User: The target is an HTH asnC-type domain-containing protein from Ferroplasmaceae.

Target sequence: MVIKILIRNSRISVKDISRQLGISQPTVKKRITQMLDSGIIQNFACNIDMAKFGYNLTFITMVRIVNANNSEKIAYKLMKISSISSVDMITGEYDLILRGYAKNQDDLYYILSKIQSIEGIDHLFTNIVIKSLGNKTVIPE

Starting minibinder: MRRRRRLRARFRRRSQRAFLSAVRRFIRRRGDSGVRIESADVFENSNGFFVFIRVARVDSDGKRSFFFFNQRFRNRSEAERALRILER

Folding the sequences together gives this model.
């Protein structure tokens, strides 16, 4: 269907989708708009190689929160830090896991200190990504 | 007033010991795999006082990878005390 085509190539034209599926261009446009409005499609964006922009460290940080009831509030604050690309609330010994990008170790320490300055964070445990093998959008069935 | 200060100090010391224990447990459970503390330093900037612990692991290919633990402290003296405890 339309969503599966877009997952493989989101730069495909409405005309080409229409041709592949045998449906009108207005129908294709309507379905895409409906998927955006409903949140099935969150956004259209490109993936970039952050290392090409001088971000030589990709890090994953687990956050232990003093009072786990504050986890969601703290997670939203973390999402506002520009160098953090994702935050998840998780089960287990740590309360949040986040992914971010730093230029070097000095920049990493600054970013981690900024995270830690948020009230209610007990400590951080950070792993450095050795190699990223890529990522892909899973096709729903 | 004085009692509230003593309770806050006890809470901070327990949190600091729990943090250092977490670091020691991580290393102890991995001691035979070449995981060691490479450095532990007090770090100060506009966001406060911190202990940063850099842990290194050497994998089977000889490549080094790094882990970091950090916690915020009230002042440099408390951070330095945490380092002394870690070294024991």
């Amino acid at each position: 269907m339309v969503i599966k085509i877009l997952i493989r190539n989101s730069r495909i034209s409405v005309k080409d989708i229409s041709r592949q599926l045998g449906i009108s261009q207005p129908t294709v446009k309507k379905r895409i708009t409906q998927m955006l409005d409903s949140g099935i499609i969150q956004n259209f964006a490109c993936n970039i190689d952050m290392a090409k922009f001088g971000y030589n460290l990709t890090f994953i940080t687990m956050v232990r929160i003093v009072n786990a009831n504050n986890s969601e509030k703290i997670a939203y604050k973390l999402m506002k830090i520009s160098s953090i690309s994702s935050v998840d609330m998780i089960t287990g010994e740590y309360d949040l896991i986040l992914r971010g990008y730093a230029k070097n170790q000095d920049d990493l320490y600054y970013i981690l200190s900024k995270i830690q300055s948020i009230e209610g964070i007990d400590h951080l445990f950070t792993n450095i990504v050795i190699k990223s093998l890529g990522n892909k959008t899973v096709i729903p069935e | 007033m004085r009692r509230r200060r003593r309770l806050r100090a006890r809470f901070r010391r327990r949190s600091q010991r729990a943090f250092l224990s977490a670091v020691r447990r991580f290393i102890r459970r991995r001691g035979d795999s070449g995981v060691r503390i490479e450095s532990a330093d007090v770090f100060e900037n506009s966001n406060g006082f911190f202990v940063f612990i850099r842990v290194a692991r050497v994998d089977s290919d000889g490549k080094r990878s790094f882990f970091f633990f950090n916690q915020r402290f009230r002042n440099r003296s408390e951070a330095e005390r945490a380092l002394r405890i870690l070294e024991r």

Advisor: All structures here, and all verdicts on binding, are computed rather than measured.

User: Is the N45S candidate a stronger binder than the starting template?

Advisor: No, it is predicted to be weaker, so the template stays. N45, on the binder's first strand, hydrogen-bonds to target S113, whereas serine finds no steady partner, perhaps because it is too short. Binder N47 and F50 also lose S113, although F50 picks up target S117 and binder F52 now meets S113.

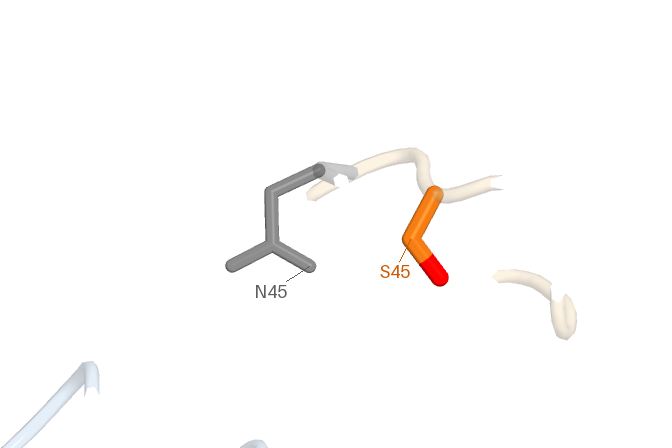
N45S, with the old binder overlaid on the new pose, the old side chain gray and the new orange; target residues, blue in close-ups, are too distant to appear here. Each close-up shows one of several predicted models, with close polar atoms joined by dashes; only those that persist from model to model count as bonds in the text.

User: Before I put N70T on the order sheet, does it hurt binding?

Advisor: No, it is predicted to help, and this candidate becomes the template. On the binder's third strand, threonine keeps both the backbone pairing and the packing with target L124. A hydrogen bond to target Q116 goes, as does binder F68's contact with target Q105, so the contacts don't explain the gain. Threonine's branched side chain favors strands and may steady the pairing.

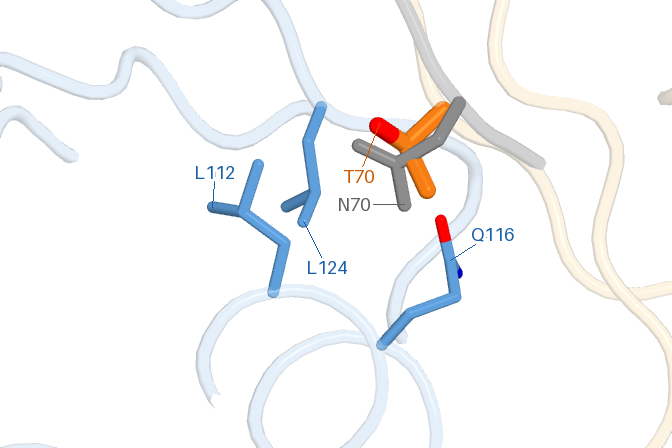
N70T beside target L112, Q116 and L124.

User: Rate F26L, N45Q, R54L and K63M as a combined modification.

Advisor: Most likely very harmful, by the prediction, so none is kept. Binder L26 still rests against target F125, Q45 still bonds to target S113, and position 63 has no steady contact either way. Binder L54 gives up the hydrogen bond to target Q105, and binder N47 lets go of S113. New contacts from binder T70 and Q71 to target Q116 apparently don't compensate, but no single swap can be blamed.

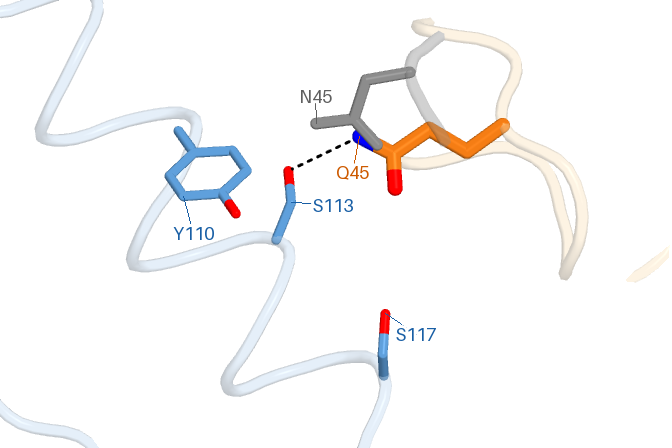
N45Q with target Y110, S113 and S117.

User: Are F11G, F19L, R25T and F69R together likely to harm binding?

Advisor: Yes, the predicted harm is large, and the template stands. In it, binder F19 lies against target H123, F69 against target F125, and R25 forms a salt bridge with target E93, while F11 has no steady partner. The candidate can't be placed reliably on the target, so its contacts are unknown. Glycine may loosen the first helix, and arginine may suit the aromatic patch poorly.

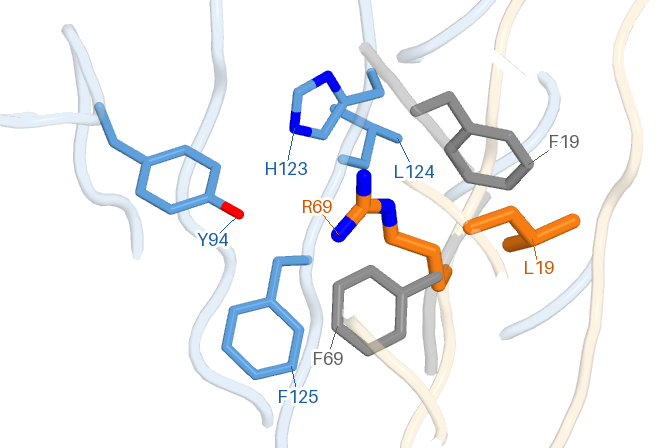
F69R and F19L near target Y94, H123, L124 and F125.

User: Does a candidate with F19M, I27L, F67S and R72K bind more strongly than the template?

Advisor: No, it is modelled as equivalent and isn't carried forward. Binder M19 keeps contact with target H123, K72 with target Q116, and position 27 remains unengaged. Binder position 67 trades packing against target F125 and N127 for a hydrogen bond to N127, suggesting that a ring is optional there.

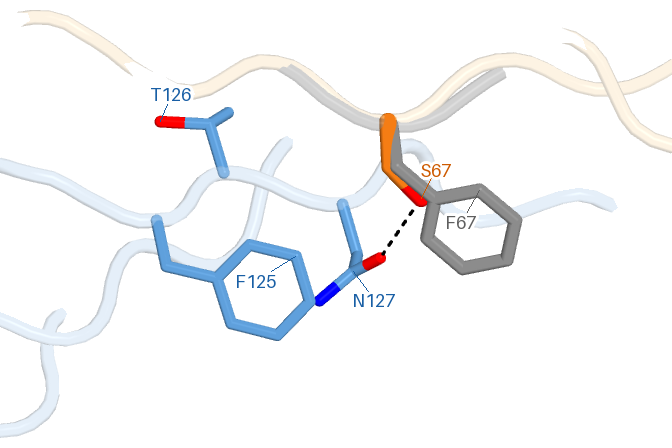
F67S alongside target F125, T126 and N127.

User: Before I order A18R with F67T, will binding suffer?

Advisor: No, it is expected to improve, and both swaps enter the template. On the binder's first helix, A18 only grazes target D122 and H123. Arginine reaches far enough to form a salt bridge with D122 and lie against target R64, despite their like charges. Binder T67 hydrogen-bonds to target N127, as serine does, while retaining contact with F125. Either swap, or both, could account for the gain.

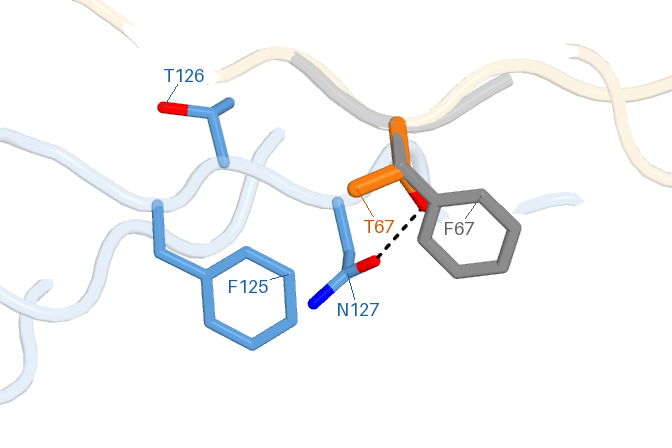
F67T alongside target F125, T126 and N127.

User: How do you rate D41E, F66L, R72K and R81E together?

Advisor: Most likely beneficial, as computed, making this the new template. Binder position 66 goes from glancing contacts to a backbone hydrogen bond with target I128, and its neighbor S65 meets target I130. Binder E41 brushes target Y109, while position 81 has no steady contact. Binder K72 keeps target Q116 but loses S117, which gains a backbone hydrogen bond with binder N47. Longer strand pairing is a plausible cause, though no swap is isolated.

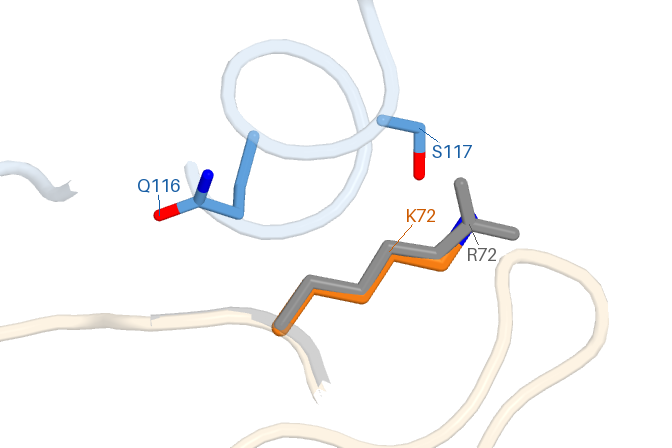
R72K next to target Q116 and S117.

User: Is Q71T likely to be harmful?

Advisor: Yes, predicted binding weakens, so Q71 stays. Both residues at this third-strand position bond to the backbone of target D122 and lean on H123, so the direct contacts don't explain it. Elsewhere, binder F11 loses the contact it now has with target V66, and N47 its bond with target S117, hinting at a shifted fit.

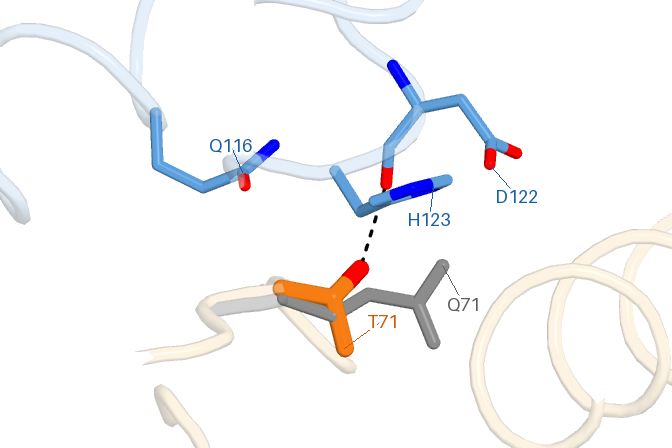
Q71T among target Q116, D122 and H123.

User: Is the R54V candidate a stronger binder than the template?

Advisor: No, the two are predicted to be equivalent, and R54 remains. On the binder's second strand, valine replaces a hydrogen bond to target Q105 with a light touch on Y109. Binder S65 and L66 also lose their links to target I130 and I128. The Q105 bond therefore looks dispensable, and the longer strand pairing may matter less than it seems.

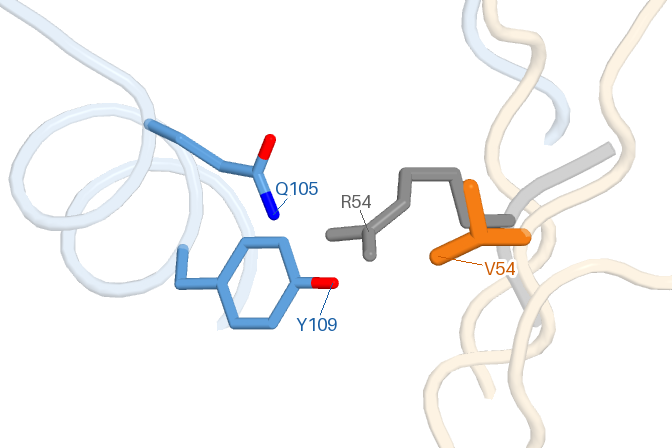
R54V with target Q105 and Y109.

User: Before R18Q, R25F, E41L and L66V go on the order sheet, do they hurt binding?

Advisor: Yes, modelled binding suffers, and the template is unchanged. Two salt bridges disappear, from binder R18 to target D122 and from binder R25 to target E93. Binder L41 loses the faint contact with target Y109, and V66 the backbone bond with target I128. Leaving those acidic target residues without their arginines may be the cost, but the effects can't be separated.

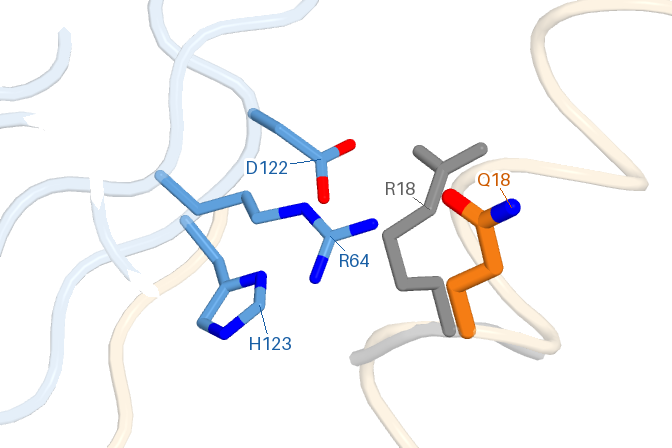
R18Q near target R64, D122 and H123.

User: Rate N45R as a modification.

Advisor: Most likely neutral, by the prediction, so the template keeps N45. Arginine preserves the hydrogen bond to target S113 and adds packing there, while binder N47 loses its S113 bond and changes how it bonds to target S117. Taken with N45S, this suggests that reaching S113 matters more than which polar side chain does it.

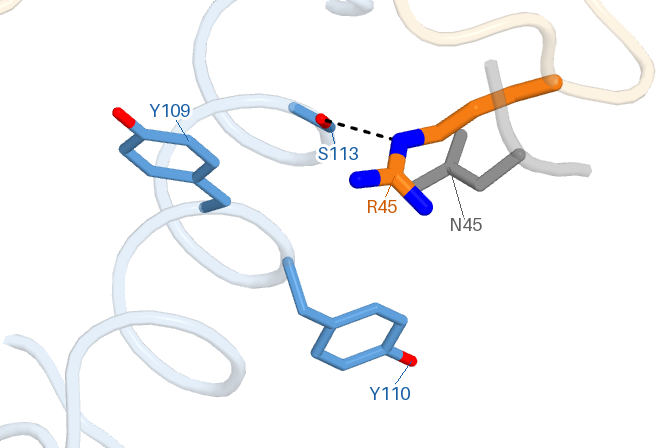
N45R beside target Y109, Y110 and S113.

User: Is K72N likely to damage binding?

Advisor: Yes, the computed drop is large, and K72 stays. Asparagine still touches target Q116. Binder N47 loses its hydrogen bonds with target S113 and S117, and L66 its bond with target I128, while a few contacts form elsewhere. Similar losses occur in neutral candidates, so they don't explain the size of the drop. A long, positive side chain may be what counts, since arginine and lysine both serve here.

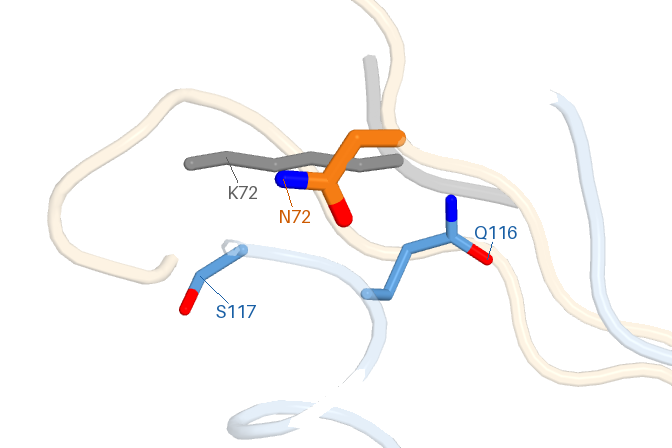
K72N next to target Q116 and S117.

User: Does Q71E make a stronger binder than the template?

Advisor: No, it is predicted to be far weaker and is dropped. Glutamate loses the bond to target D122's backbone and the contact with H123, although binder E41 gains a bond to target Y109. Glutamate has nearly glutamine's shape, but lacks its hydrogen-bond donor and puts a negative charge beside D122. Repulsion may be why it fares worse than threonine.

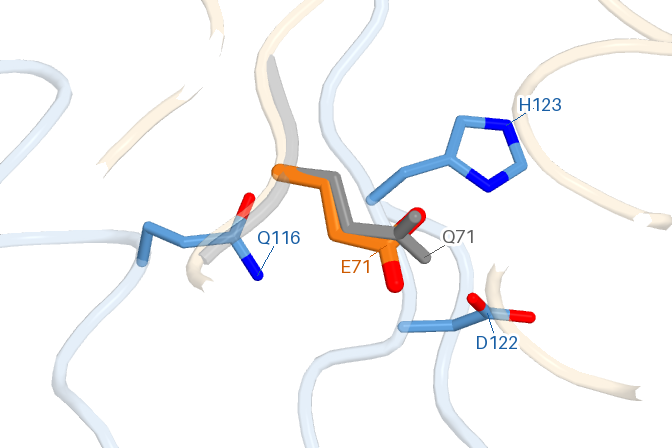
Q71E among target Q116, D122 and H123.

User: Before I order N45T, F68W, F69M and Q71F together, do they hurt?

Advisor: Yes, binding is expected to suffer greatly, so none is adopted. Binder T45 still bonds to target S113. Binder W68 keeps its backbone pairing with target T126 and bonds to Y109, but loses Q105 and L108. Binder M69 only skims target F125, and F71 and S15 lose their bonds to target D122. The third strand may simply fit less well, with the blame impossible to divide.

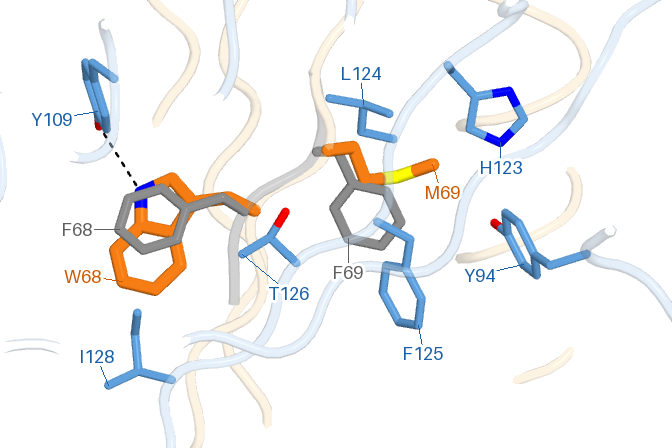
F68W and F69M with target residues including Y109, F125, T126 and I128.

User: Rate the combination of F11Q, F19D, E41R and F69L.

Advisor: Most likely very harmful, as modelled, and the template holds. Binder Q11 and D19 lose target V66 and H123 respectively, R41 has no steady partner, and L69 still meets target F125. Binder S15 also loses its bond to target D122, while binder A22 and R29 gain contacts. The first helix may shift once its two rings give way to polar groups, though that isn't tested alone.

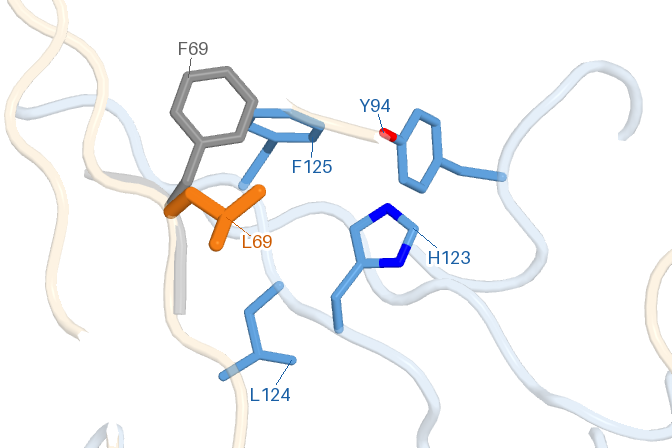
F69L near target Y94, H123, L124 and F125.

User: Is F26Y with R29E likely to be harmful?

Advisor: No, it is predicted to be neutral, and the template stays. Binder Y26 sits against target F125 as phenylalanine does, so the extra hydroxyl seems tolerated. Position 29, on the same helix, has no steady target contact with either charge.

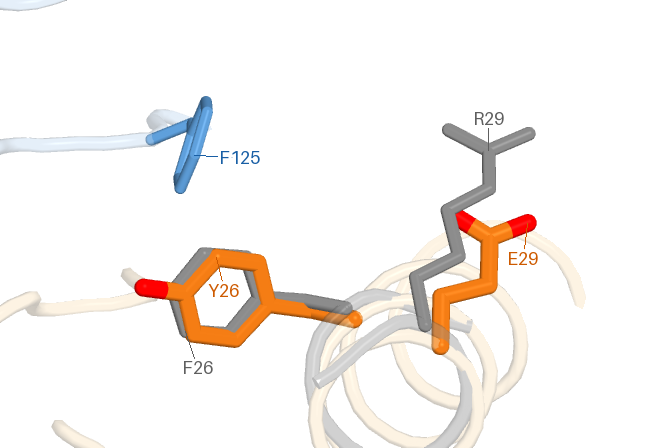
F26Y and R29E with target F125.

User: Which design is best overall, and what does this target want?

Advisor: The best carries A18R, D41E, F66L, F67T, N70T, R72K and R81E. It is predicted to bind far better than the start, with a confidently modelled interface.

Final sequence: MRRRRRLRARFRRRSQRRFLSAVRRFIRRRGDSGVRIESAEVFENSNGFFVFIRVARVDSDGKRSLTFFTQKFRNRSEAEEALRILER

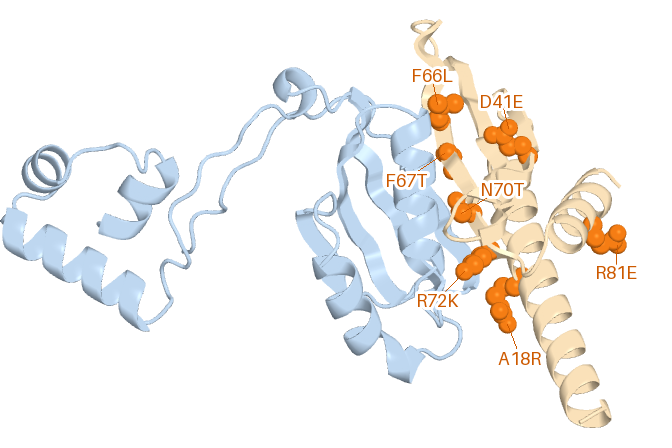
The whole final complex, with the target pale blue, the binder pale orange and side chains that differ from the start as orange spheres.

The predictions favor a binder strand whose backbone pairs with target L124, T126 and I128 through positions 70, 68 and 66. Threonine at 70 is the only gain traced to a single swap. That strand also does best with glutamine at 71, donating a hydrogen bond to target D122, and a long, positive residue at 72. A small hydroxyl side chain suits 67, opposite target N127.

Around this, the favored design keeps its aromatic packing: binder F43, F52 and F68 on target Y109, F26 and F69 on target F125, F19 on target H123, and F11 on target V66. Binder arginines at 18 and 25 pair with target D122 and E93, and a polar residue at 45 reaches target S113. Binder positions 29 and 54 appear more tolerant.

The predictions disfavor an acid or threonine at 71, serine at 45 and asparagine at 72. They also disfavor combinations that remove both salt bridges or replace F69 along with other interface phenylalanines.